# Design review: a minibinder against a bacterial DUF4160 protein

The starting design is a 66-residue minibinder that lays its first helix and first strand against a bacterial DUF4160 domain-containing protein. Every structure and outcome here comes from prediction, and no affinity has been measured.

Target sequence: MPNLFSVSGYLIYFWSNENNEPIHVHVSKGRPTKHATKFWLTSDHGCILATNGSKISNHDINKLSDVISAQYEYICEKWKLYFDTEKIKFYL

Starting design: MENMSEEELEERLLDYASEIAEKGGTIFFDGDGHKAFFPSGRVVEAPKETLREFVRRVKETLEEEQ

Backbone model:
Amino acid sequence: MPNLFSVSGYLIYFWSNENNEPIHVHVSKGRPTKHATKFWLTSDHGCILATNGSKISNHDINKLSDVISAQYEYICEKWKLYFDTEKIKFYL
Amino acid sequence: MENMSEEELEERLLDYASEIAEKGGTIFFDGDGHKAFFPSGRVVEAPKETLREFVRRVKETLEEEQ
Repeated sequence: MPNLFSVSGYLIYFWSNENNEPIHVHVSKGRPTKHATKFWLTSDHGCILATNGSKISNHDINKLSDVISAQYEYICEKWKLYFDTEKIKFYL
Repeated sequence: MENMSEEELEERLLDYASEIAEKGGTIFFDGDGHKAFFPSGRVVEAPKETLREFVRRVKETLEEEQ
């Protein structure tokens, strides 16, 4: 499981078994879980909340969305490198 | 800052991170330490164990750039 980065105690990461899925990240406070909060990265260099399994407050969700979007290029580069692909599939 | 718990510092840091992200900056931690890249081009970096000092420096930098 590649950890991408952290901010304010939130871990941002993706699972190693997500090949061929649209690009996304999970967010958890503390240990990674299978049902952690998920954001899709969008083709317009943003992100959108998919599910909120970690039950993060709406206030923090909005702020995390800004941070994830600021790391967009980094996340894309790590995704391509980890899954050995040049093509990113977007949910939106 | 001196009287804030680490939990309160983390909350404040997320607020700062969101604020500068709207203008093209970013704040994160990547295993090498805390990093903040401000829209002005200023950079603040600090080791892992220095969260309080990092948050103080971020706050001061934001105030100077207001």

Along binder helix 1, E10 meets the target's S8–G9 loop, and L14 sits between a target strand and helix. D15, S18, A21 and E22 follow that helix past target K63 and D66. On binder strand 1, T26 reaches target Q71, F28 rests on target F5, and F29 pairs its backbone with target S6.

Each step applies one or more swaps to the incumbent, the best design so far. Residues belong to the binder unless identified as the target's.

## Strand 1 and the helix around position 14

Step 1 is T26H/F28D. T26 hydrogen-bonds to target Q71, and F28 lies against target F5. The sequence containing these swaps is predicted to bind more loosely than the incumbent, and its placement is uncertain. Trading an aromatic contact for a carboxylate may be costly, though either swap could be responsible.

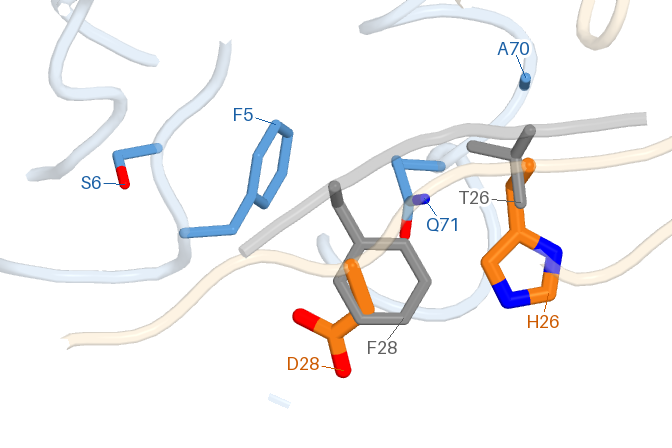
F28D and T26H near target F5, S6, A70 and Q71, with old side chains in gray, new ones in orange and target residues in blue. Dashes in these pictures mark polar contacts in a single prediction; the description keeps to bonds found in a majority of the models.

Step 2 is E10R/L14M/F28N. E10 hydrogen-bonds to target S8 and G9, L14 nestles among target V7, S8, Y10, D60, K63 and L64, and F28 touches target F5. Modelled with the target, the variant appears a much weaker binder. No reliable arrangement emerges, and with three contact sites altered, the loss cannot be assigned to one.

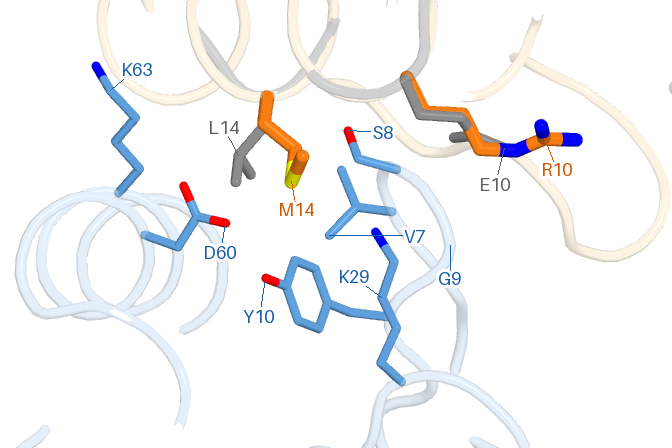
L14M and E10R laid onto the earlier design's pose, with target V7, S8, G9, Y10, D60 and K63.

Step 3 is L14N alone, replacing the leucine that lies between target V7 and L64. The swap makes for a far worse predicted binder, with no dependable position on the target. Asparagine is close to leucine in size but polar, so it probably pays to shed water without restoring the hydrophobic packing.

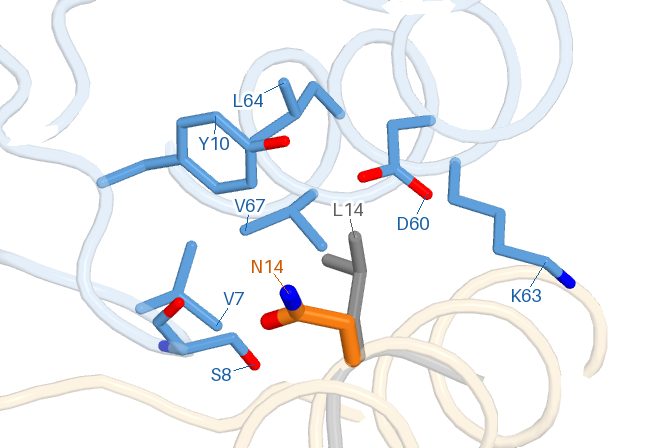
L14N superimposed on the earlier pose, among target V7, S8, Y10, K63 and L64.

Step 4 is L14V, at the same leucine beside target V7, K63 and L64. Introduced into this binder, it is a large setback for predicted binding, and the complex is left unresolved. Hydrophobicity alone is apparently insufficient: valine is shorter, branches next to the backbone and is less comfortable in a helix.

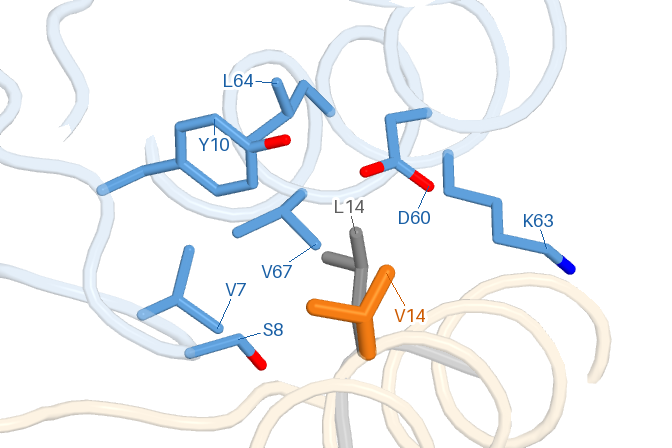
L14V laid onto the earlier pose, among target V7, S8, Y10, K63 and L64.

Step 5 is D15R/I27F/F28M. D15 forms a salt bridge with target K63, I27 grazes target V7 and V67, and F28 rests on target F5. This form is predicted to perform far worse than the incumbent and cannot be placed with confidence. Repulsion between arginine and target K63 is one plausible cause, and crowding by the new ring at 27 is another.

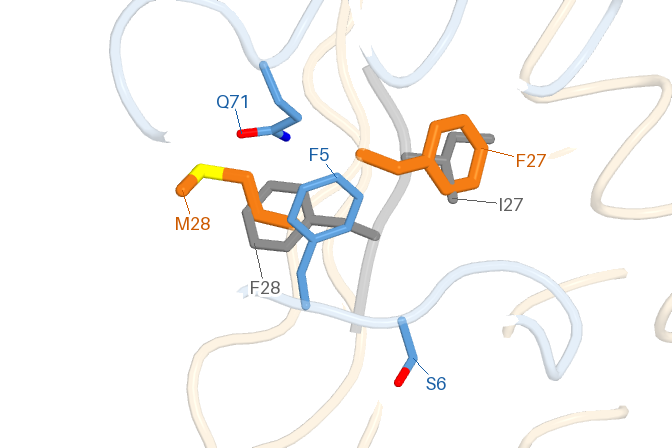
F28M and I27F overlaid on the earlier pose, beside target F5, S6 and Q71.

## The face along the target helix

Step 6 is S18Y/T26F/F29Q. S18 touches target K63 and hydrogen-bonds to target D66, T26 bonds to target Q71, and F29 pairs with target S6. The variant is one to drop, with much weaker predicted binding. Its contacts cannot be read reliably. Large rings in place of two small hydroxyl side chains may hold the surfaces apart, but no swap is tested separately here.

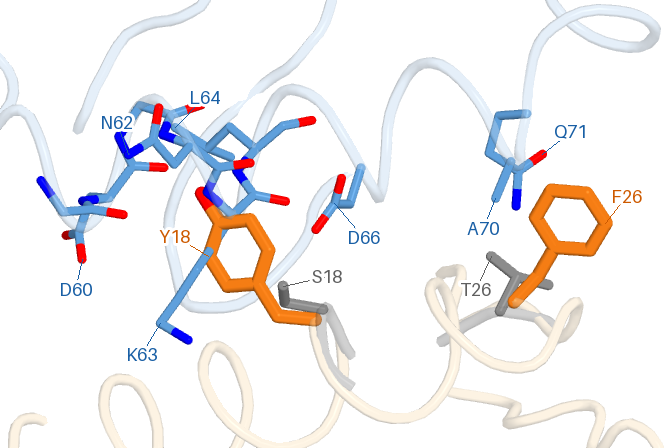
S18Y and T26F laid onto the earlier pose, along target K63, D66, A70 and Q71.

Step 7 is A17W/T26H/F28V. A17 lightly touches target V7 and V67, while T26 and F28 meet target Q71 and F5. The sequence containing these swaps is expected to bind far more loosely, and it finds no convincing fit. Tryptophan may overfill the space at 17, although the strand also changes at two contact points.

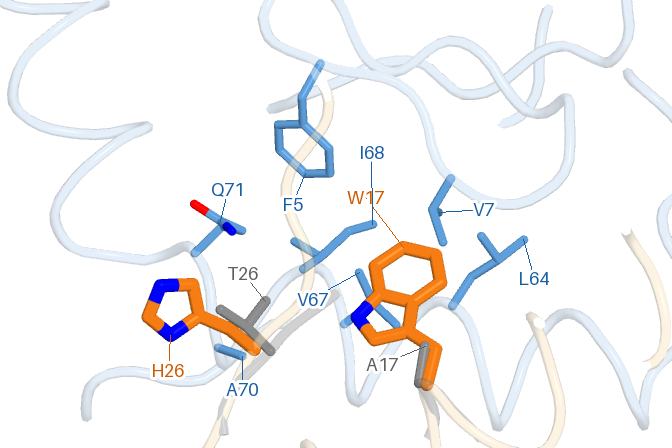
A17W and T26H overlaid on the earlier pose, with target F5, V7, V67 and Q71.

Step 8 is D15N, at the aspartate that lies against target K63 and pairs with its charge. Modelled in complex, the variant seems a weaker binder, and its orientation is uncertain. Asparagine keeps roughly the same shape, which suggests that the negative charge is useful near this part of the target.

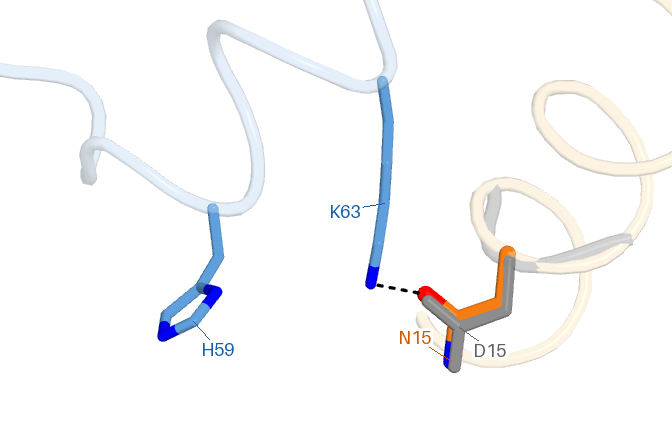
D15N beside target H59 and K63.

Step 9 is A21M, where alanine sits against target D66. The swap makes for a much worse binder in the prediction, with no trustworthy geometry to inspect. The helices probably approach too closely here for a long side chain. The starting design remains the incumbent.

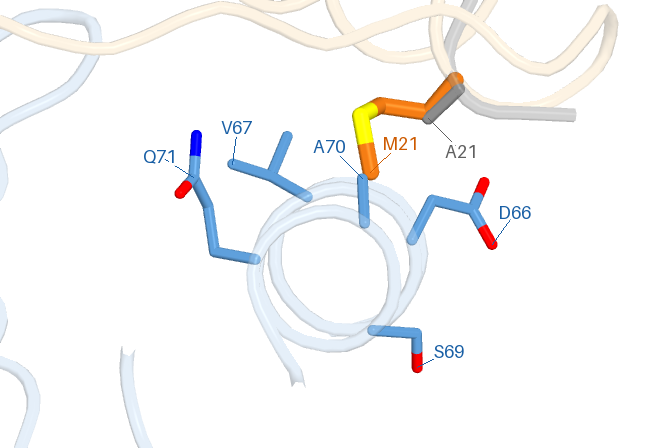
A21M laid onto the earlier pose, near target D66, V67, S69, A70 and Q71.

Step 10 is E10N/E22K. E10 contacts target S8 and the backbone of target G9, while E22 holds its negative charge near target D66. Together, the swaps are a large improvement for predicted binding, and both are carried forward. N10 keeps the packing and backbone hydrogen bond with target S8 but gives up the bond to target G9. K22 now rests against target D66. Replacing repulsion with a complementary charge is the likeliest explanation, although neither swap is isolated.

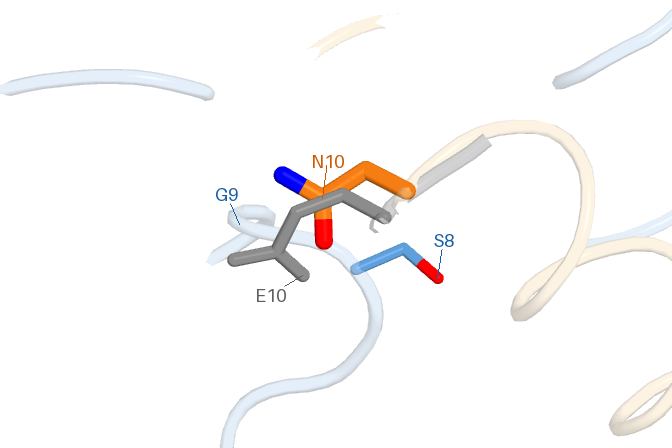
E10N beside target S8 and G9.

Step 11 is A17N, at the alanine that just reaches target V7 and V67. This form is computed to perform far worse than the new incumbent and has no well-defined binding mode. A larger, polar group probably fits poorly between two valines. Even a light contact can mark a place with little spare room.

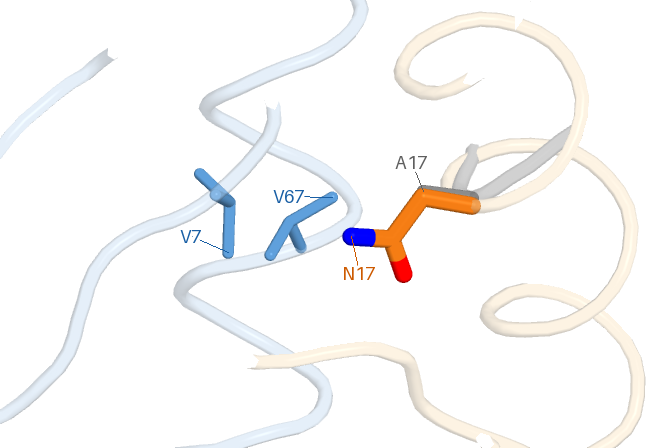
A17N with target V7 and V67.

Step 12 is N10Q/S18A/A21F. N10 contacts target S8, S18 touches target K63 and hydrogen-bonds to target D66, and A21 also lies against that aspartate. The variant is set aside, as predicted binding is much poorer and the docking is unreliable. Phenylalanine may crowd position 21, as methionine seems to, but the lost serine hydroxyl or the longer amide at 10 could contribute.

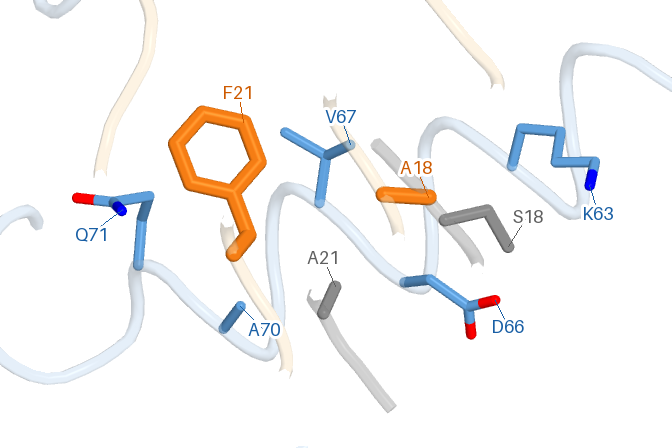
A21F and S18A along target K63, D66, V67, A70 and Q71.

Step 13 is S18Q/K22N. Both original residues touch target D66, and S18 also meets target K63. The sequence containing this pair is predicted to bind far more loosely. Q18 retains serine's contacts, including the hydrogen bond, but N22 only brushes target D66. A21 loses its contact with that aspartate, while L14 gains one with target Y10. Losing the positive charge probably matters, and the longer glutamine may also ease the helices apart.

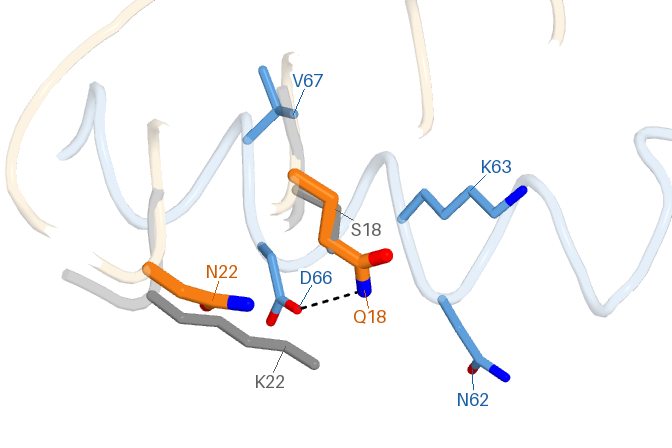
S18Q and K22N facing target N62, K63, D66 and V67.

## Strand 1, the preceding loop and helix 1

Step 14 is F29Q. F29 lies against target S6, and their backbones share a hydrogen bond. Modelled with the target, the variant appears a stronger binder and becomes the incumbent. Q29 makes the same contacts, so they do not explain the gain. Backbone pairing needs no aromatic ring, and this result suggests that the loss in step 6 owes more to its other swaps.

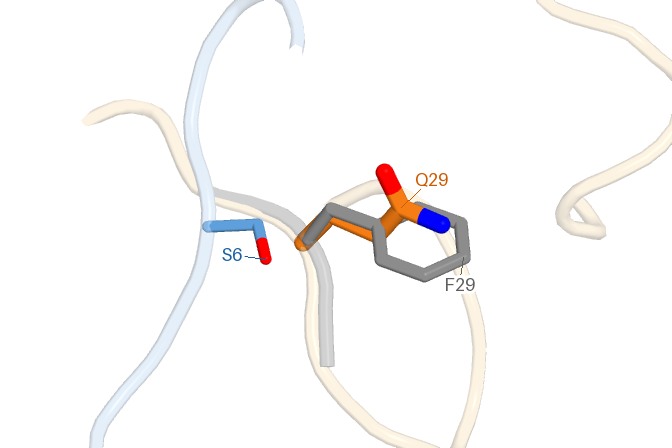
F29Q beside target S6.

Step 15 is G25N/I27V. G25, in the loop before strand 1, skims target A70, and I27 lightly touches target V7 and V67. The pair makes for a far worse predicted binder. N25 still only grazes target A70, and V27 now brushes target Q71. F28 gains contact with target V7, but L14 loses its packing on target S8, K22 leaves target D66, and T26 no longer bonds to target Q71. Such scattered changes suggest a shifted binder, perhaps because the loop depends on glycine's flexibility.

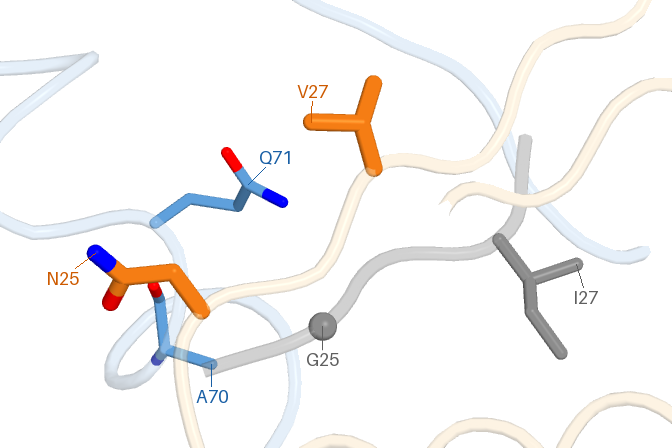
G25N and I27V near target A70 and Q71, with the old binder laid onto the new pose.

Step 16 is I27V/E45I/T50R. I27 has its marginal contact with target V7 and V67, while E45 in strand 3 and T50 in a loop make no consistent target contact. Introduced together, the swaps improve predicted binding, and all three join the incumbent. V27 keeps the light contact, and neither I45 nor R50 engages the target steadily. L14 loses its packing on target V7, and D15 its salt bridge with target K63, so the contacts leave the gain unexplained. Valine's acceptability here points toward G25N as the likelier problem in step 15.

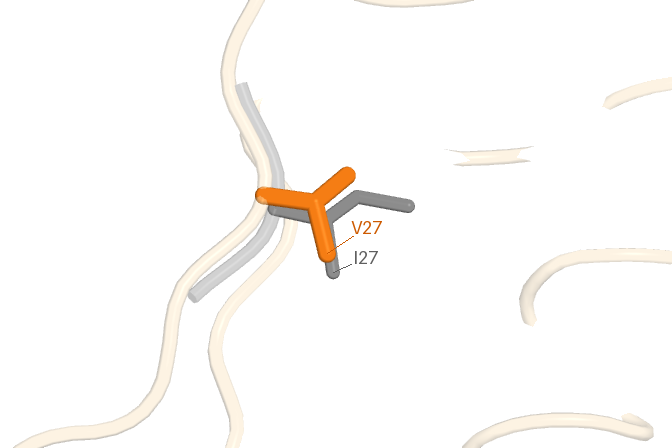
I27V, with no target residue close enough to be drawn.

Step 17 is L14I/K22N/G25L. L14 packs among target S8, D60, K63 and L64, K22 rests on target D66, and G25 skims target A70. This form is predicted to perform far worse than the incumbent, with no credible placement. Altered branching at 14, the lost charge at 22 and a less flexible loop could each contribute.

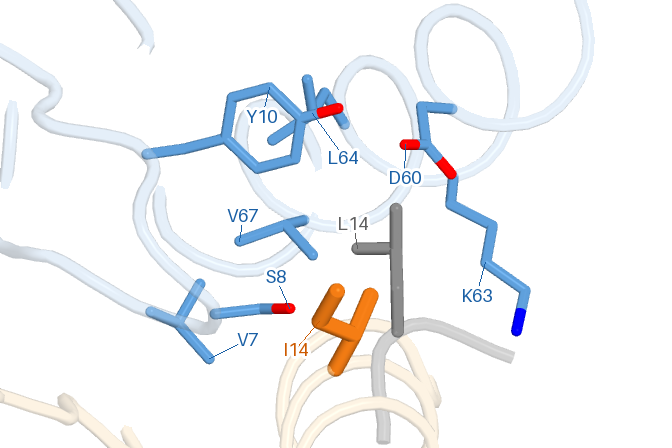
L14I among target V7, S8, Y10, D60, K63, L64 and V67.

## The whole interface

The best design is the incumbent from step 16, carrying E10N/E22K/I27V/F29Q/E45I/T50R. It ranks far above the start in predicted binding, and its interface is modelled with confidence.

Final design: MENMSEEELNERLLDYASEIAKKGGTVFQDGDGHKAFFPSGRVVIAPKERLREFVRRVKETLEEEQ

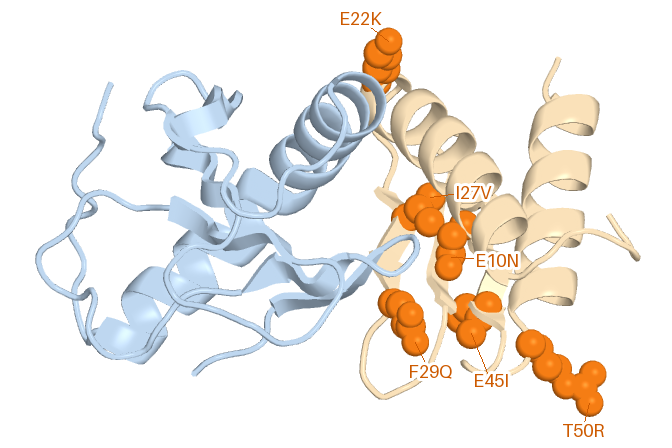
The final complex, with the target in pale blue, the binder in pale orange and side chains that differ from the start as orange spheres.

The predictions favor leucine at 14, seated against target S8, D60, K63 and L64. Along the target helix, they favor small residues at 17, 18 and 21, with serine at 18 hydrogen-bonding to target D66. Aspartate is preferred at 15, where it finally bonds to target H59, so its salt bridge with target K63 appears dispensable. Lysine is favored at 22 beside target D66, and asparagine serves at 10 against target S8, though the evidence for 10, 18 and 22 comes only from combined swaps.

On the strand, the favored designs keep T26 against target Q71 and F28 against target F5, with glycine at 25 and a modest aliphatic residue at 27. These preferences also rest on combined swaps. Glutamine is preferred to phenylalanine at 29, where the backbone pairs with target S6.

The predictions argue against shortening L14 or making it polar, adding bulk where the helices meet, removing the charge at 15, and placing an acidic side chain opposite target D66.